# Side-chain edits in a minibinder designed against TerB

Target, tellurite resistance protein TerB from Chamaesiphon: MNMPKYDSIFNAEEYTDEPLNEAEGLASIVLIAALADNPQDLVAPDLFLDILADFDLYAEYSDEDLLSMVDSLTAIAADKGLGALFNAADEAIPDDLVPDAYAAAMLAKMNMDTGEIPANALVFLKELQSVLDIDDEEAAEVTAEVQKAFEQVEG

Starting binder, 88 residues: SEEEEAIEELAEIIDEIIEIINEELDNDPDPSEEFLELGIEIIELLREIVEELIESGSSSHELLMRYRIKLHRALRALRFFKKLREKR

The site on TerB is largely acidic. It comprises an N-terminal stretch from Phe10 to Asp17, a helical patch including Asn87, Asp90, Glu91 and Asp95, and a helix end and loop from Val131 to Asp135. The binder faces it with helix 3.

All structures and outcomes here are computed, and no statement about binding has been checked by experiment. Each candidate is made from, and compared with, the template, meaning the best design so far. Edits always refer to the binder.

## 1. Arg76Glu/Lys83Arg

Binder Arg76 forms salt bridges with target Asp90 and Asp95 and hydrogen bonds to the Asp90 and Ile93 backbone, while binder Lys83 pairs with target Glu138. The candidate is predicted to bind far worse and cannot be placed reliably on TerB. Glutamate among aspartates is the likelier cause, although the edits are not separated.

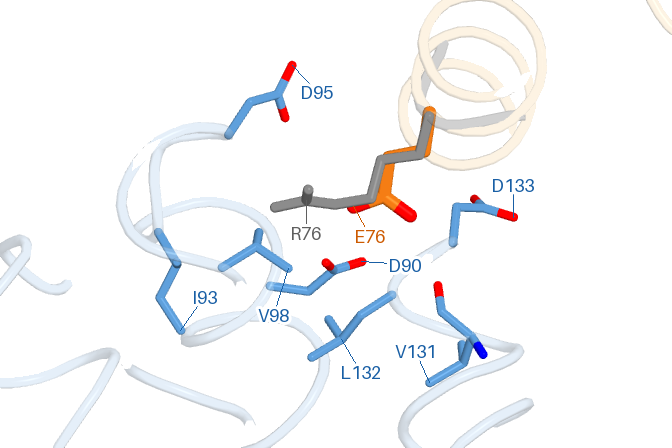
Arg76Glu overlaid on the template's pose, with the old side chain gray, the new one orange and target residues, including Asp90, Asp95 and Asp133, blue. In every panel, a dashed line is a polar contact in that particular model; some don't hold up in repeat predictions, and the text doesn't count them.

## 2. Leu38Ile

Leu38, in binder helix 2, has no persistent contact with TerB. Predicted affinity is essentially unchanged, and the starting design remains the template. Isoleucine likewise stays out of the interface.

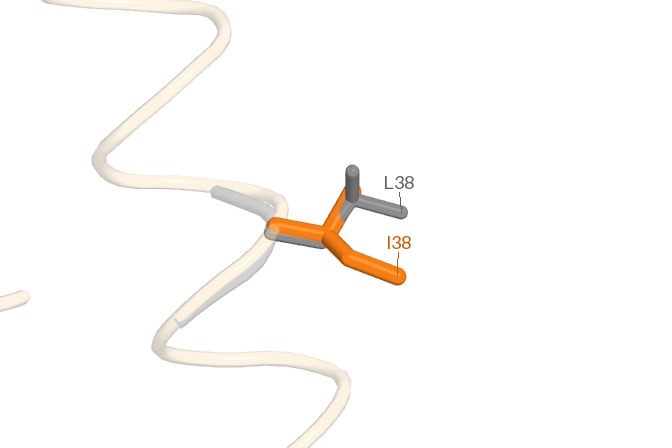
Leu38Ile, with no target residue near enough to show.

## 3. Glu62Leu/Arg79Asn

Binder Glu62 rests against target Tyr15, and binder Arg79 forms a salt bridge with target Asp95. The modelled interface deteriorates severely, leaving no dependable binding geometry. Losing the charge opposite Asp95 may contribute, but either edit could be responsible.

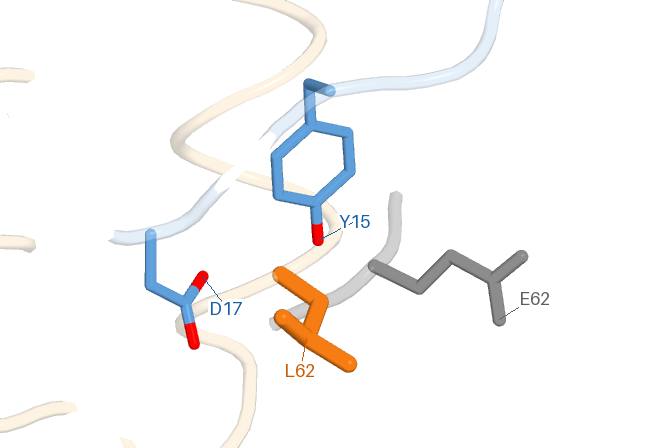
Glu62Leu beside target Tyr15 and Asp17.

## 4. Arg68Lys/Leu84Glu

Binder Arg68 pairs with target Glu91, and binder Leu84 lies against target Asp135. The candidate is predicted to bind about as well as the template and is not adopted. Lys68 preserves the salt bridge. Binder Glu84 and Glu51 now sit near the like charges of target Asp135 and Glu91, and binder Lys87 loses its bridge to target Glu137, apparently at little net cost.

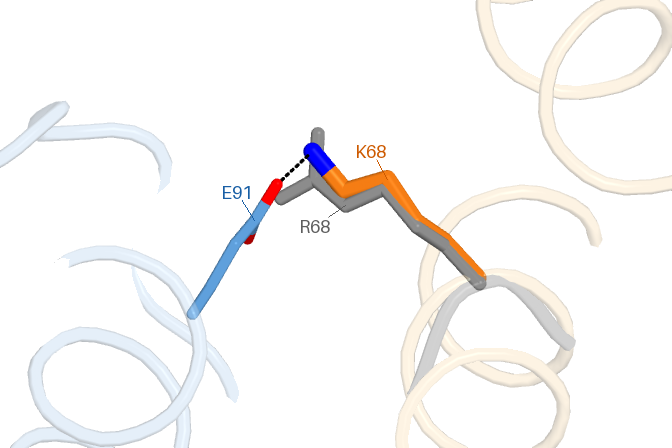
Arg68Lys opposite target Glu91.

## 5. Leu38Ile/Ala77Tyr

Binder Leu38 lies outside the interface, and Ala77 only grazes target Asp133. Together the edits are predicted to boost binding, and the candidate becomes the template. Since Leu38Ile alone is neutral, Tyr77 is the probable contributor, though it too only brushes Asp133.

The effect may be indirect. Binder Arg66 gains a salt bridge to target Glu13, Arg73 trades its contacts with target Asn11 and Ala12 for a bridge to Asp90, and binder Arg76 gains a hydrogen bond to the target Val131 backbone.

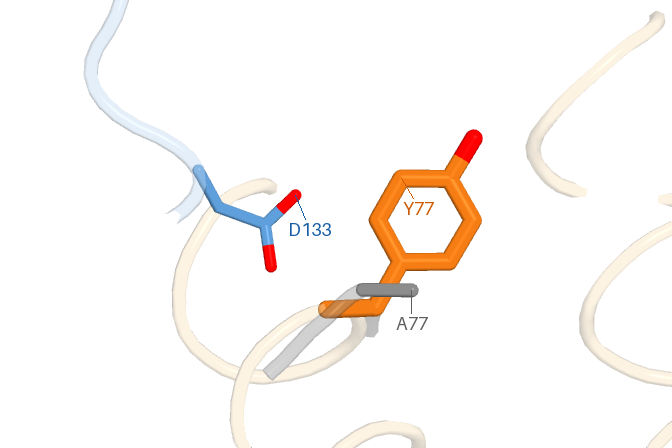
Ala77Tyr near target Asp133.

## 6. Phe80His/Leu84Lys

Binder Phe80 lies against target Asp133 and Asp135, and binder Leu84 also meets Asp135. Predicted affinity is higher, and both edits are carried forward. His80 keeps contact with Asp133 and adds a hydrogen bond to its backbone, whereas Lys84 scarcely reaches Asp135. Polar and basic groups plausibly suit this acidic loop better than hydrocarbon does, but the individual contributions are unresolved.

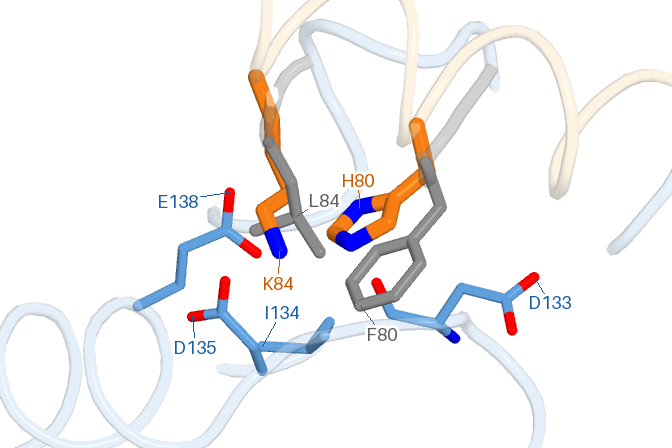
Phe80His/Leu84Lys with target Asp133, Ile134, Asp135 and Glu138.

## 7. Arg68Asn/Arg76Lys

Binder Arg68 pairs with target Glu91. In the current template, Arg76 bridges target Asp90 and Asp133, bonds to the Val131 backbone and leans on Leu132. The edits are expected to reduce affinity greatly.

Asn68 loses the salt bridge, and Lys76 holds Asp90 and Val131 but not Asp133 or Leu132. Binder Arg73 also loses its bridge to Asp90. Lysine's single amino group probably cannot span the partners that a broad guanidinium reaches, although Arg68Asn may share the cost.

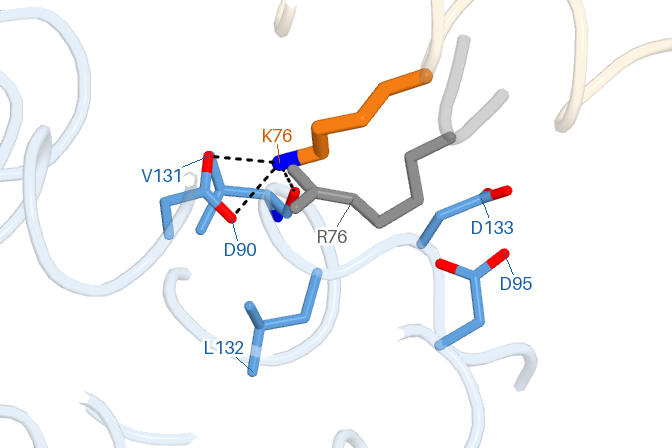
Arg76Lys among target Asp90, Val131, Leu132 and Asp133.

## 8. Arg76Leu

This edit changes only Arg76, the binder's link between target Asp90 and Asp133. Predicted affinity is far lower, and no well-defined complex emerges. Leucine offers neither charge nor side-chain hydrogen bonds, so it presumably leaves both carboxylates without a partner.

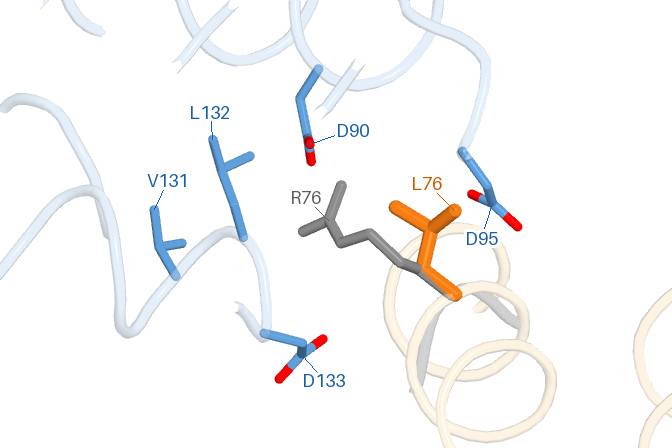
Arg76Leu overlaid on the template's pose, near target Asp90, Val131 and Asp133.

## 9. Arg76Tyr

Tyrosine now replaces the same arginine between target Asp90, Val131 and Asp133. The edit is predicted to diminish binding sharply, and the binder's placement becomes uncertain. Bulk and a hydroxyl group appear to be no substitute for a positive charge with several hydrogen-bond donors.

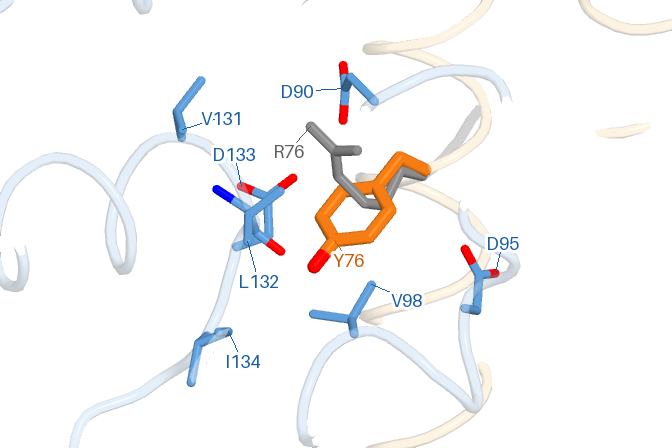
Arg76Tyr overlaid on the template's pose, near target Asp90, Asp95, Leu132 and Asp133.

## 10. His61Leu/His80Tyr

Binder His61 sits against target Tyr15 and hydrogen bonds to Asp17, while binder His80 bonds to the target Asp133 backbone. The candidate is predicted to bind much worse. Leu61 makes no lasting contact, and Tyr80 exchanges the backbone bond for a hydrogen bond to target Asp135. Because position 80 stays engaged, the loss at 61 is the more obvious explanation, but it is not isolated.

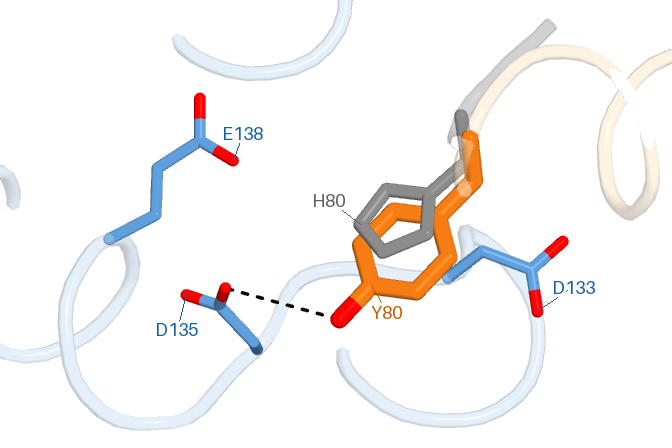
His80Tyr with target Asp133, Asp135 and Glu138.

## 11. Arg79Ile

In this template, binder Arg79 makes only marginal contact with target Asp95. Predicted affinity is lower with isoleucine, so the template stands. Ile79 is similarly marginal, but binder Arg76 loses its salt bridge to target Asp133. A positive charge at 79 may help near this acidic surface even without close pairing.

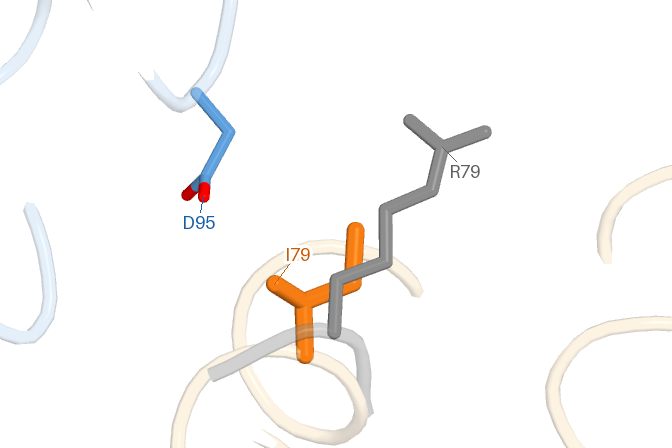
Arg79Ile near target Asp95.

## 12. Tyr67Lys

Tyr67 is on binder helix 3 but has no stable contact with TerB. The edit is expected to enhance affinity and enters the template. Lys67 has no target partner either, so contacts do not explain the gain. Longer-range attraction to the acidic target is one possibility.

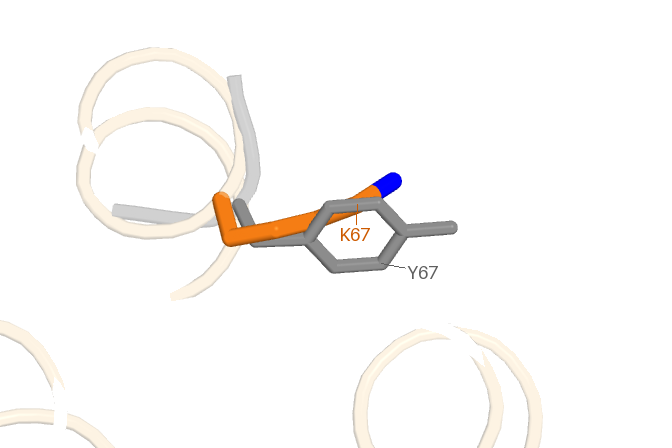
Tyr67Lys, with no target residue within drawing distance.

## 13. Arg73His

Binder Arg73 hydrogen bonds to target Asn87 and the Phe10 backbone and forms a salt bridge with Asp90. With histidine, the modelled interface deteriorates greatly. His73 makes only a hydrogen bond to Asp90, and binder Arg76 shifts from target Val131 and Asp133 toward Ile93 and Asp95. The shorter, mostly neutral ring seems unable to connect the target's N-terminal stretch with its helical patch.

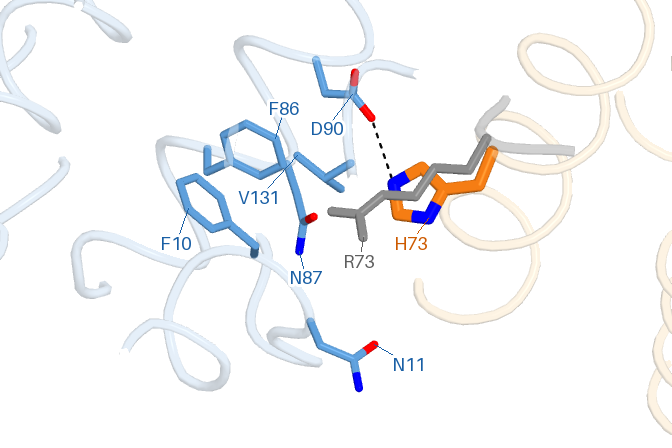
Arg73His among target Phe10, Asn87, Asp90 and Val131.

## 14. Tyr77Leu/Lys84Leu

Binder Tyr77 now rests on target Asp133, and Lys84 lies just within reach of target Asp135. The pair of edits is predicted to diminish binding and is not kept. The leucines make much the same contacts, leaving the result without a clear structural explanation. Removing a polar ring and a positive charge beside an acidic loop could be unfavorable.

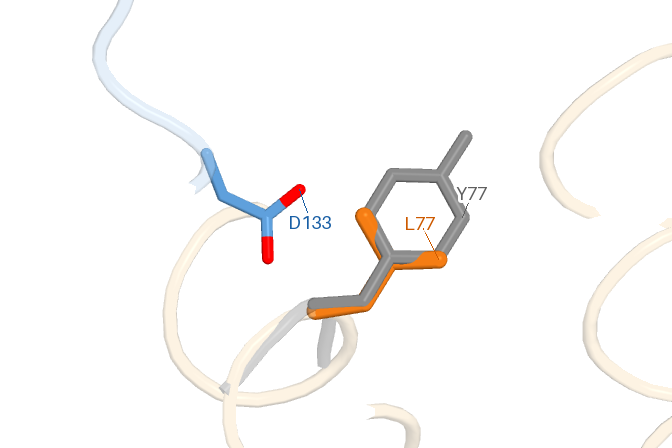
Tyr77Leu beside target Asp133.

## 15. Glu62Lys/Arg76Ala

Binder Glu62 contacts target Tyr15, and Arg76 spans target Asp90 and Asp133. Predicted affinity is much lower, with no trustworthy arrangement of the complex. Given candidates 8 and 9, removing the arginine probably suffices to explain this, so little can be concluded about Lys62.

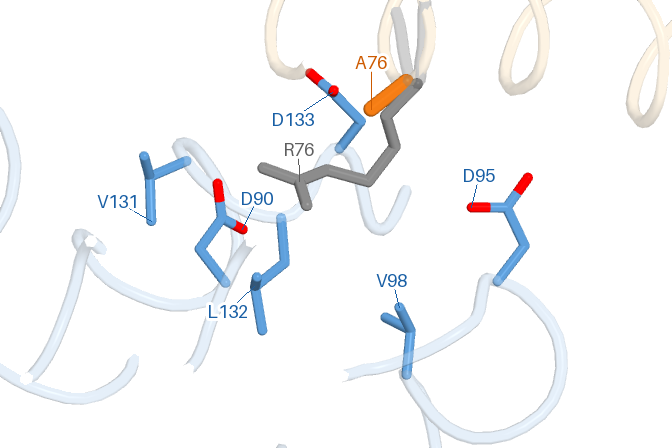
Arg76Ala overlaid on the template's pose, near target Asp90, Val131 and Asp133.

## 16. His61Ile/His72Arg

Binder His61 engages target Tyr15 and Asp17. Binder His72 fits against target Asp90 and Glu91 and hydrogen bonds to the Asp90 backbone. The edits are expected to reduce affinity severely. Ile61 disengages, as leucine does, and Arg72 retains only contact with Glu91. Each position loses a hydrogen bond, and either loss could matter.

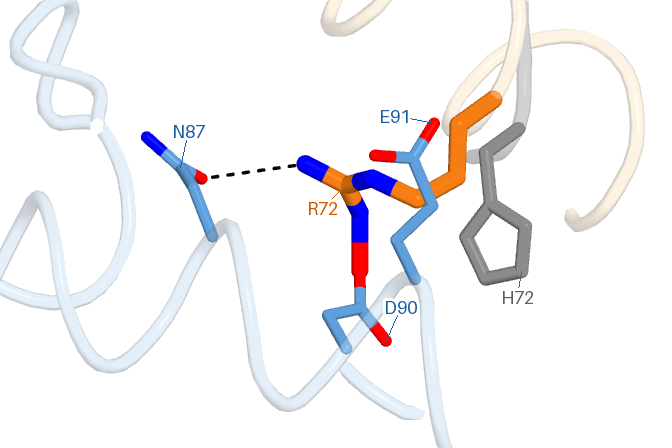
His72Arg with target Asn87, Asp90 and Glu91.

## 17. Gly39Ala/His72Arg

Gly39, in binder helix 2, makes no sustained target contact, while His72 adjoins target Asp90 and Glu91. The candidate is predicted to bind far worse. Arg72 bonds to the backbone of target Asp90 and Ile93, but binder Arg73 loses its bridge to Asp90, and Arg76 loses its bonds to target Val131 and Asp133.

Another arginine here may displace its neighbors. Both candidates containing His72Arg fare poorly, which casts suspicion on it, although an effect of Ala39 on the fold cannot be excluded.

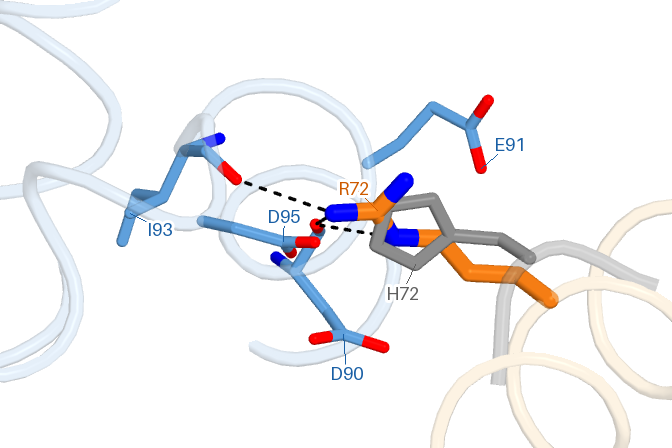
His72Arg with target Asp90, Glu91, Ile93 and Asp95.

## 18. Arg66Ile

Binder Arg66 lies along target Glu13 and forms a salt bridge with it. The modelled interface improves, and the edit is retained. Ile66 nestles against target Glu13 and Glu14, while binder Lys70 takes over the bridge to Glu13. The likely benefit is broader packing with the charge pair preserved.

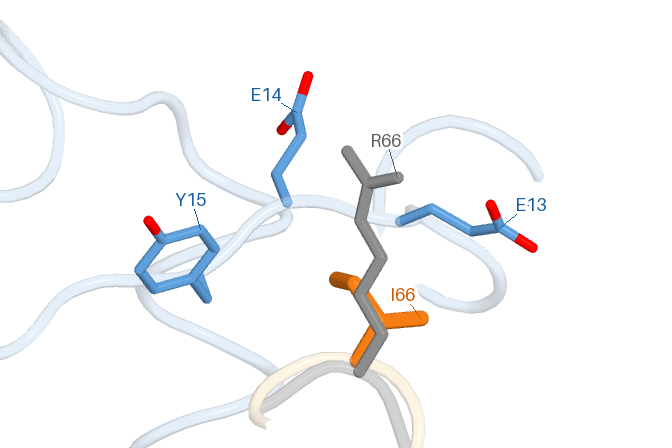
Arg66Ile beside target Glu13, Glu14 and Tyr15.

## The resulting design and what the predictions favor

The best design is candidate 18: SEEEEAIEELAEIIDEIIEIINEELDNDPDPSEEFLEIGIEIIELLREIVEELIESGSSSHELLMIKRIKLHRALRYLRHFKKKREKR

It carries Leu38Ile/Arg66Ile/Tyr67Lys/Ala77Tyr/Phe80His/Leu84Lys. It is predicted to bind far better than the starting design, and its interface is modelled with confidence.

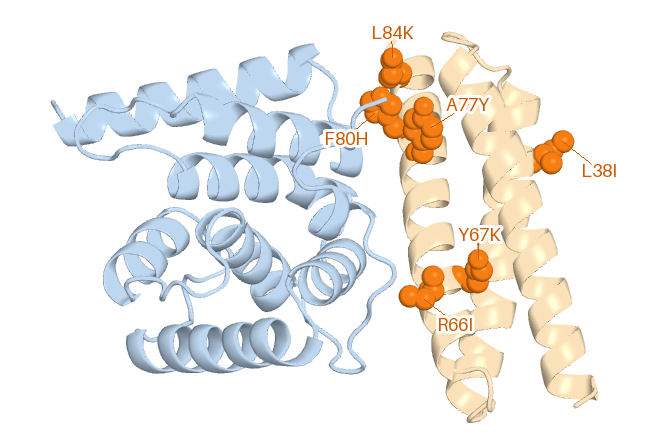
The final complex, with TerB pale blue, the binder pale orange and side chains that differ from the start as orange spheres.

The predictions favor a helix that presents arginine at binder positions 73 and 76. Both pair with target Asp90, with the first also reaching Phe10 and Asn87 and the second Val131 and Asp133. Single edits support both most directly. Histidines at binder 61 and 72, bonding to target Asp17 and the Asp90 backbone, also appear worth keeping, as does binder Glu62 against target Tyr15, though this evidence comes from paired edits.

Around this core, the models favor basic side chains at binder 68, 70 and 79, facing target Glu91, Glu13 and Asp95, and lysine at 67. Isoleucine suits position 66, where a neighbor can supply the salt bridge. Beside the target's Asp133–Asp135 loop, the preferred binder combination is Tyr77, His80 and Lys84.

The predictions argue against replacing either central arginine, or placing aliphatic residues at 61, at 79, or at 77 and 84 together. They also caution against assuming that more positive charge always helps on an acidic target: arginine at 72 appears only in candidates with much lower predicted affinity.